Engineer: The target is a DUF4359 domain-containing protein from Spirulinaceae, and the site spans helices and a short strand. The binder is a nanobody.

The target sequence is MSAPPVASESALGLTALLGGSLLSLGTSAIAPTAAHAYIARSEISLTRQGTETYTAMLRRAEAIARAAAQRSFDSDVLVSSVSITVVGQNSGAIAPVFRLDVNRNNWRRQPDPQQWSTYFPISKLLLGFE

The starting nanobody is QVQLQESGGGLVQAGGSLRLSCAASGRTFSTFAMGWFRQAPGKEREFVAAINFVGDTTKYVDSVKGRFTISRDNSKNTVYLEMNSLKPEDTAVYYCGASEYWGPNYRGPSSYDYWGQGTQVTVSS

Predicted complex (target, then binder):
């Protein structure tokens, strides 16, 4: 999970003209531009375990998404928001169960997937629960 | 597609109670999140309560917390709003809404895809 800052536009030209001989010449160092915040997008796949209920699978999925959101924010200060889609699988059926969308400030204030997720209830039926 | 019909409204004295029902017909009720909204004359439609599709999460506007209870019975395709300790400011037309999603925007009327026609609740002082 390395996302080094991208040096902005090509900066040619080196240091000030006051340095030593040739090291101070001709280089044009464009000051780095402000780093650009971005949305980290990802998808997590989750298979039903045993005979767990749909609700139990959702709670397990939420715990996984919480950890993933936290890792994304912790790993790169430029991540301003995360968008994590959790896809469920059961007996060959596949459907999105929820998507967590949250910005860094809201996550810091309340790191709770249920607060920031959109759930797709039809997926319970599509995945064959009940 | 689902059709919704509210019932249970009426005139009640302050401090009284009413139970609203919203009967759903059509496709699978258990795949919808449900909400109650109300609209007083001259005001915007206001969020009252919401319940997710499995029934284990409920939300309320602060002014009704402790007085109103939303519930659902998926075997009867019905969502309820039990209203206790009613106040004149609760006077409004109450609407139920159904959403194909459960998400952070549950307070917003635009999050609901289907609506009933409303039932009048009038609380006299």
């Amino acid at each position: 999970m390395s996302a080094p800052p991208v040096a902005s536009e090509s900066a040619l030209g080196l240091t000030a003209l006051l340095g030593g001989s040739l090291l101070s010449l001709g280089t044009s160092a464009i000051a780095p531009t402000a780093a650009h915040a971005y949305i980290a997008r990802s998808e997590i796949s989750l298979t039903r375990q045993g005979t767990e209920t749909y609700t139990a699978m959702l709670r397990r999925a939420e715990a996984i998404a919480r950890a993933a959101a936290q890792r994304s924010f912790d790993s790169d200060v430029l991540v301003s928001s995360v968008s994590i889609t959790v896809v469920g699988q059961n007996s060959g059926a596949i459907a999105p169960v929820f998507r967590l969308d949250v910005n860094r400030n809201n996550w810091r204030r309340q790191p709770d997937p249920q607060q920031w997720s959109t759930y797709f209830p039809i997926s319970k039926l599509l995945l064959g629960f009940e | 597609q689902v059709q919704l019909q509210e019932s249970g409204g009426g005139l009640v004295q302050a401090g009284g109670s009413l139970r609203l029902s919203c009967a759903a017909s059509g496709r699978t009720f258990s795949t919808f999140a449900m909400g109650w909204f109300r609209q007083a004359p001259g005001k915007e439609r206001e969020f009252v309560a919401a319940i997710n599709f499995v029934g284990d999460t409920t939300k309320y506007v602060d002014s009704v917390k402790g007085r109103f209870t939303i519930s659902r019975d998926n075997s009867k395709n019905t969502v309820y709003l039990e209203m206790n300790s009613l106040k004149p400011e609760d006077t409004a037309v109450y609407y139920c809404g159904a959403s194909e999603y459960w998400g952070p925007n549950y307070r917003g009327p635009s999050s609901y895809d289907y609506w009933g026609q409303g039932t009048q609740v009038t609380v006299s002082s």

Analyst: All structures and outcomes here are computed rather than measured. Numbering runs sequentially along each chain, not by an antibody scheme. The binder's CDR3 loop meets the target strand, Ser117 to Phe120, while CDR1 and CDR2 reach the neighbouring helices.

Engineer: In CDR3, Tyr101 rests against the target's Thr118 and Phe120. Is the tyrosine 101 to serine mutant predicted to bind more strongly?

Analyst: No, predicted binding is comparable, so tyrosine stays. Serine only grazes target Thr118, Tyr119 and Pro121, which suggests the ring adds little overall.

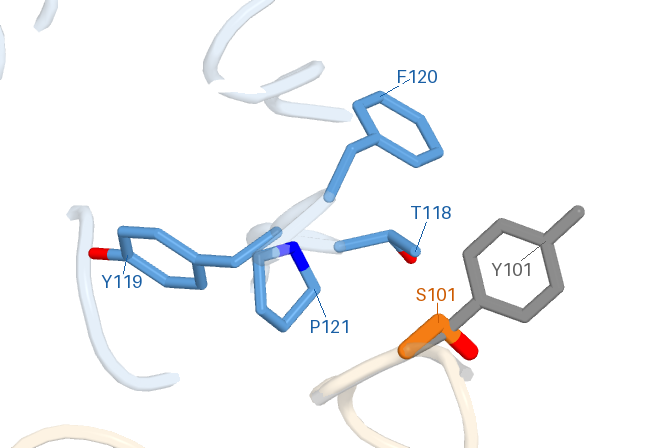
Tyrosine 101 to serine, with the old side chain gray, the new one orange, and target Thr118, Tyr119, Phe120 and Pro121 blue. These views use one predicted model apiece and draw its polar contacts as dashes; a bond that most other predictions lack is treated as absent in the text.

Engineer: Phe53 in CDR2 lies against target Tyr54 and Pro121. What happens to affinity with phenylalanine 53 to methionine?

Analyst: Predicted affinity falls sharply, and the binder has no reliable placement. A flexible chain may be a poor substitute for a flat ring against tyrosine and proline.

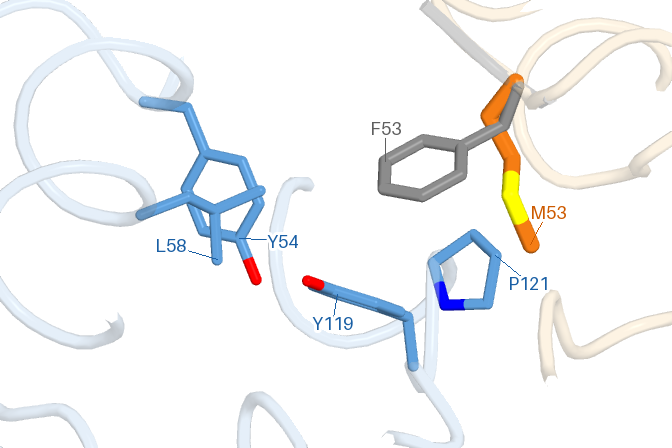
Phenylalanine 53 to methionine, overlaid on the earlier pose, near target Tyr54 and Pro121.

Engineer: Asp56, also in CDR2, forms a salt bridge with target Arg59. Weaker or stronger: the binder with aspartate 56 to asparagine?

Analyst: Much weaker in the prediction, with no trustworthy pose. Asparagine is similar in size but neutral, so losing the charge pair is the likely cause.

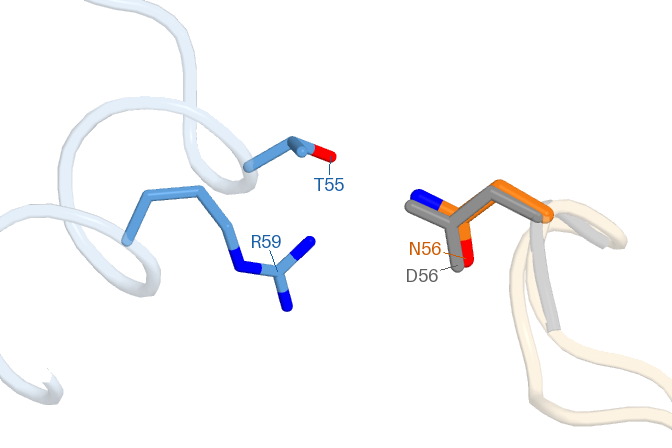
Aspartate 56 to asparagine, overlaid on the earlier pose, near target Thr55 and Arg59.

Engineer: Thr31 in CDR1 touches target Ile122. Is the threonine 31 to arginine mutant expected to bind more strongly?

Analyst: No, it is expected to bind far more weakly, and its position is uncertain. A long, charged side chain may sit badly beside that nonpolar isoleucine.

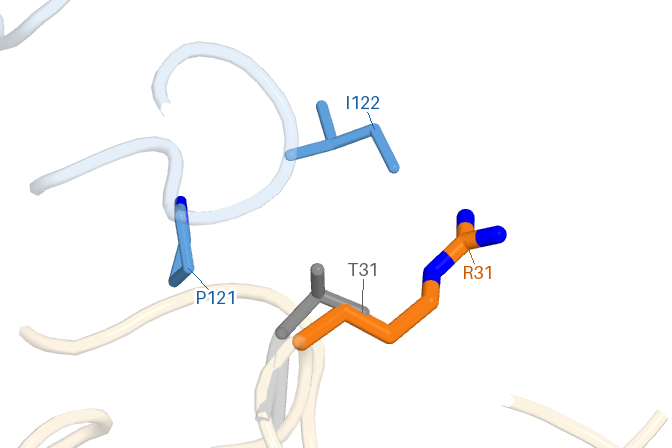
Threonine 31 to arginine, overlaid on the earlier pose, near target Pro121 and Ile122.

Engineer: Trp102 in CDR3 leans on target Tyr119, and their backbones share a hydrogen bond. What does tryptophan 102 to glycine do to affinity?

Analyst: Computed affinity drops steeply, and no dependable complex emerges. Glycine can still form backbone hydrogen bonds, but it removes the ring and probably loosens the loop that presents this one.

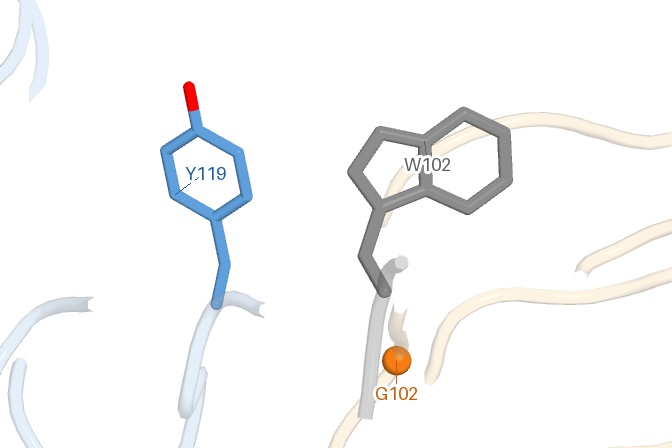
Tryptophan 102 to glycine, overlaid on the earlier pose, beside target Tyr119.

Engineer: Back to the binder's Phe53, against target Tyr54 and Pro121. Weaker or stronger with phenylalanine 53 to leucine?

Analyst: Far weaker, as modelled, with no clear placement. Leucine is also hydrophobic, so that property alone seems insufficient here.

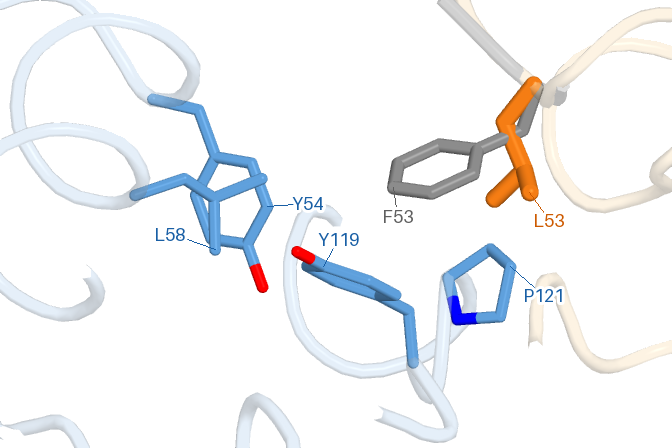
Phenylalanine 53 to leucine, overlaid on the earlier pose, near target Tyr54 and Pro121.

Engineer: Is phenylalanine 53 to valine, at that same contact, predicted to strengthen binding?

Analyst: No, predicted binding is much weaker, and the pose is unreliable. Valine is probably too short to span target Tyr54 and Pro121.

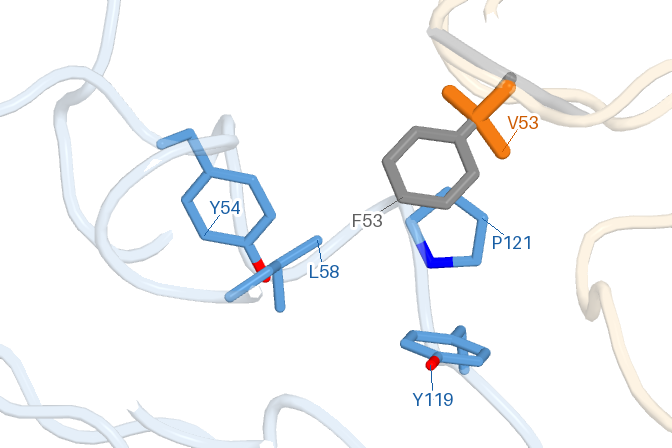
Phenylalanine 53 to valine, overlaid on the earlier pose, near target Tyr54 and Pro121.

Engineer: What happens to affinity when phenylalanine 53 to isoleucine replaces that ring?

Analyst: Modelled affinity falls a long way, again without a settled pose. Isoleucine is larger than valine but still lacks the flat face these target residues seem to prefer.

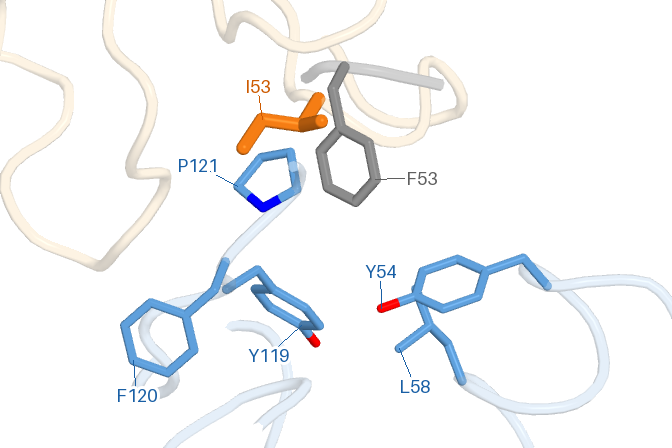
Phenylalanine 53 to isoleucine, overlaid on the earlier pose, near target Tyr54, Phe120 and Pro121.

Engineer: The binder still has Asp56 paired with target Arg59. Weaker or stronger with aspartate 56 to tyrosine?

Analyst: Weaker, by prediction, and the new contacts are uncertain. A ring can lie against arginine, which might soften the loss relative to asparagine, but neither swap supplies a negative charge.

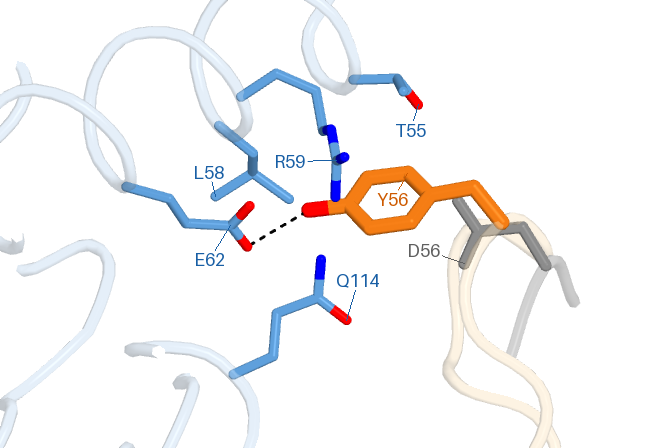
Aspartate 56 to tyrosine, near target Thr55, Leu58, Arg59, Glu62 and Gln114.

Engineer: Glu100 in CDR3 only brushes target Tyr119 and Pro121. Is the glutamate 100 to lysine mutant predicted to bind more strongly?

Analyst: Yes, predicted binding is stronger, and this becomes the best design so far. Lysine brushes the same residues just as lightly, so contacts don't explain the gain. Reversing the charge might alter longer-range electrostatics or the loop's shape.

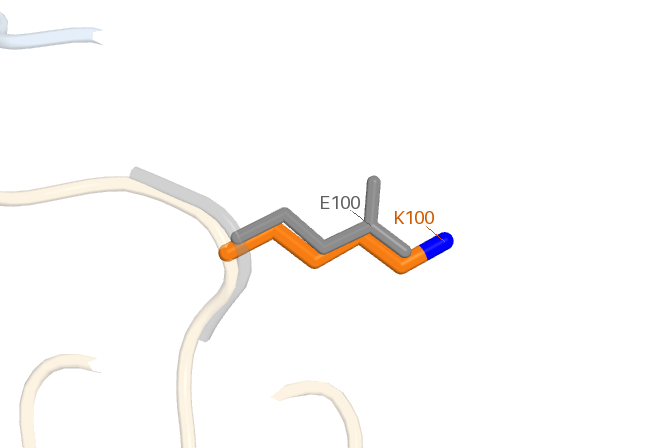
Glutamate 100 to lysine, with no target residue close enough to be drawn.

Engineer: With Lys100 carried forward, binder Phe53 contacts target Tyr54, Tyr119 and Pro121. How does affinity respond to phenylalanine 53 to glycine?

Analyst: Computed affinity falls heavily, and the binder cannot be placed with confidence. Removing the side chain presumably leaves that patch uncovered.

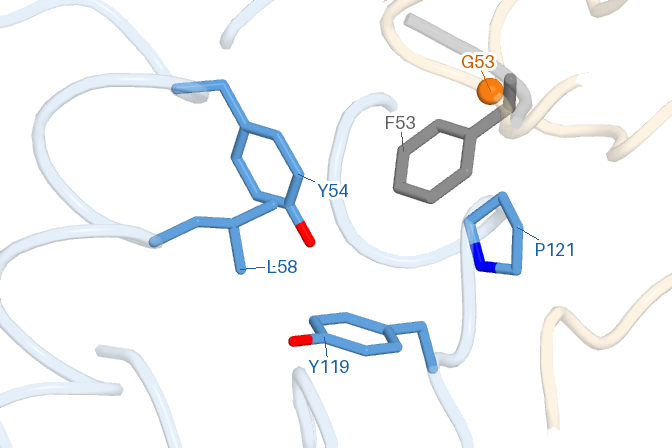
Phenylalanine 53 to glycine, near target Tyr54, Leu58, Tyr119 and Pro121.

Engineer: In the best design so far, Tyr101 sits against target Phe120. Weaker or stronger with tyrosine 101 to leucine?

Analyst: Stronger, as predicted, so Leu101 is kept alongside Lys100. Leucine contacts both Thr118 and Phe120 on the target. A compact hydrophobic group may fit this strand better than either bulky tyrosine or small, polar serine.

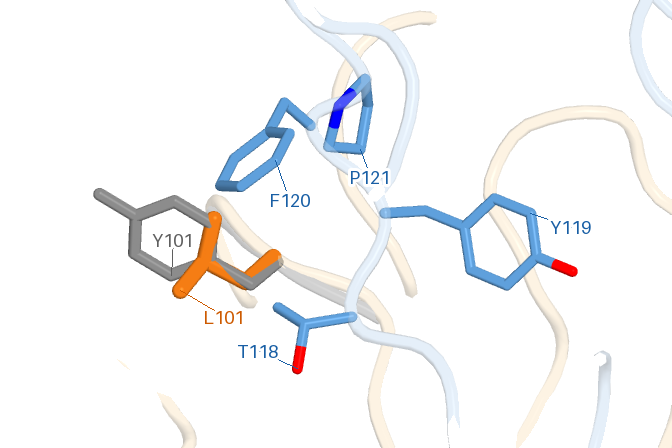
Tyrosine 101 to leucine, near target Thr118, Tyr119, Phe120 and Pro121.

Engineer: In that design, Phe53 meets target Tyr54 and Pro121. Is the phenylalanine 53 to tryptophan mutant expected to bind more strongly?

Analyst: Yes, stronger binding is expected, and Trp53 joins the best design so far. It keeps those contacts and also presses against target Leu58 and Tyr119. The larger ring system probably covers more of the patch while preserving the aromatic face that the other swaps here lack.

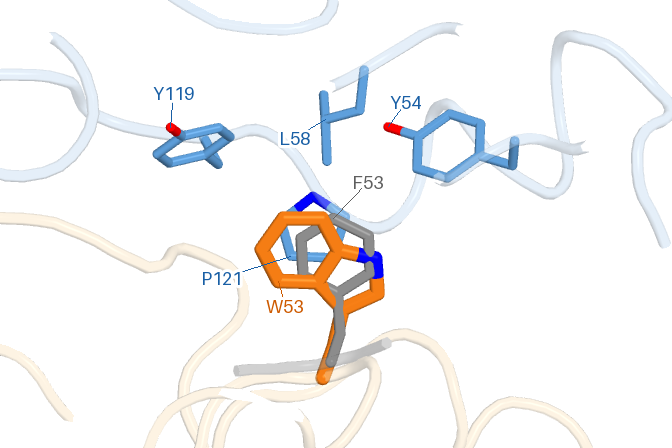
Phenylalanine 53 to tryptophan, near target Tyr54, Leu58, Tyr119 and Pro121.

Engineer: With Trp53 spanning target Tyr54, Leu58, Tyr119 and Pro121, what does tryptophan 53 to methionine do to affinity?

Analyst: Predicted affinity drops greatly. Methionine retains only Pro121, and the binder's Thr31 loses its own contact with that target proline. Even with Lys100 and Leu101 present, an aromatic ring appears important.

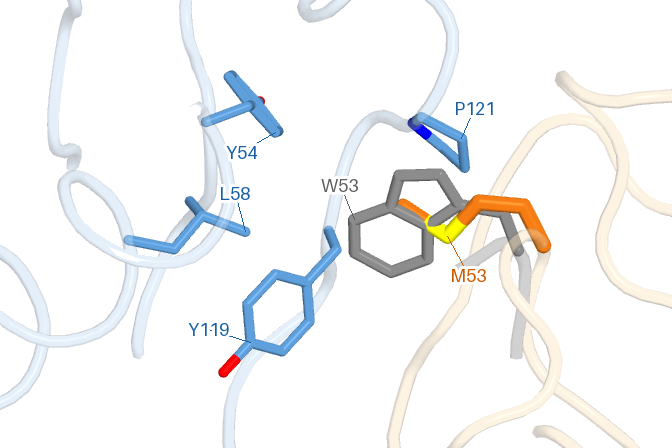
Tryptophan 53 to methionine, near target Tyr54, Leu58, Tyr119 and Pro121.

Engineer: In the best design so far, Thr31 touches target Pro121 and Ile122. Weaker or stronger with threonine 31 to tyrosine?

Analyst: Neither: modelled binding is about the same, so threonine stays. Tyrosine keeps those contacts and adds target Leu125 and Glu130, but binder Trp53 loses its packing against target Tyr54. The gain and loss may cancel. This also suggests that size alone doesn't explain the arginine result.

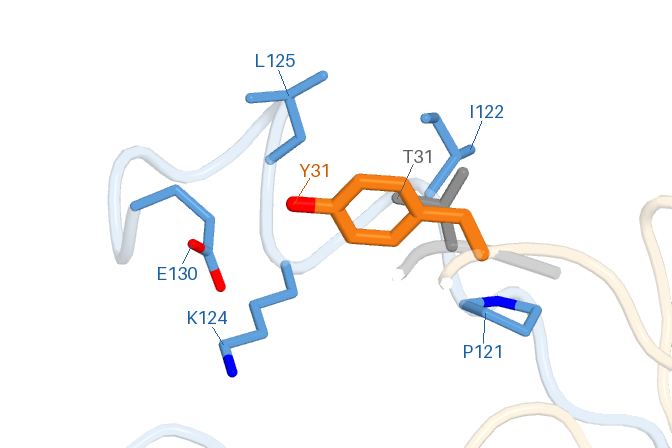
Threonine 31 to tyrosine, near target Pro121, Ile122, Leu125 and Glu130.

Engineer: Binder Leu101 lies against target Thr118 and Phe120. Is the leucine 101 to proline mutant predicted to bind more strongly?

Analyst: No, it is predicted to bind much more weakly, with no reliable pose. Since serine is tolerated here, lost bulk is unlikely to be the whole cause. Proline restricts the backbone and may disturb the hydrogen bond between neighbouring Trp102 and target Tyr119.

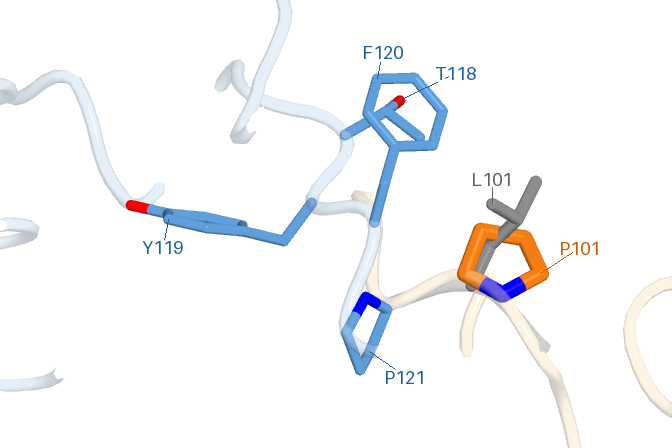
Leucine 101 to proline, near target Thr118, Tyr119, Phe120 and Pro121.

Engineer: Which design is best overall?

Analyst: The one combining glutamate 100 to lysine, tyrosine 101 to leucine and phenylalanine 53 to tryptophan. Its predicted binding is far better than the starting design's, and its interface is modelled with confidence.

Its sequence is QVQLQESGGGLVQAGGSLRLSCAASGRTFSTFAMGWFRQAPGKEREFVAAINWVGDTTKYVDSVKGRFTISRDNSKNTVYLEMNSLKPEDTAVYYCGASKLWGPNYRGPSSYDYWGQGTQVTVSS

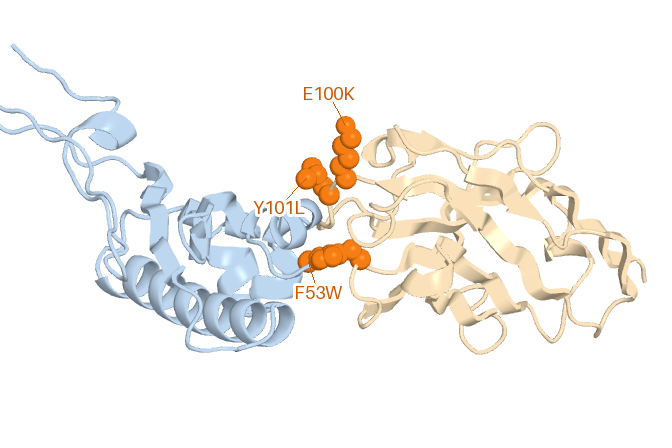
The whole final complex, with the target pale blue, the binder pale orange and the side chains that differ from the start as orange spheres.

Engineer: What does this target want from a binder?

Analyst: The predictions favor a broad aromatic side chain at binder position 53, tryptophan ahead of phenylalanine, over target Tyr54, Leu58, Tyr119 and Pro121. They also favor negatively charged Asp56 opposite target Arg59.

In CDR3, they favor a compact hydrophobic Leu101 against target Thr118 and Phe120, and Trp102 with its ring and backbone both engaging target Tyr119. Lysine is preferred to glutamate at 100, for reasons the contacts leave open. Binder Pro104 rests on target Trp116, though no mutant tests it. At binder position 31, threonine or tyrosine suits target Pro121 and Ile122.

The swaps they argue against are nonaromatic residues at 53, neutral replacements at 56, arginine at 31, proline at 101 and glycine at 102.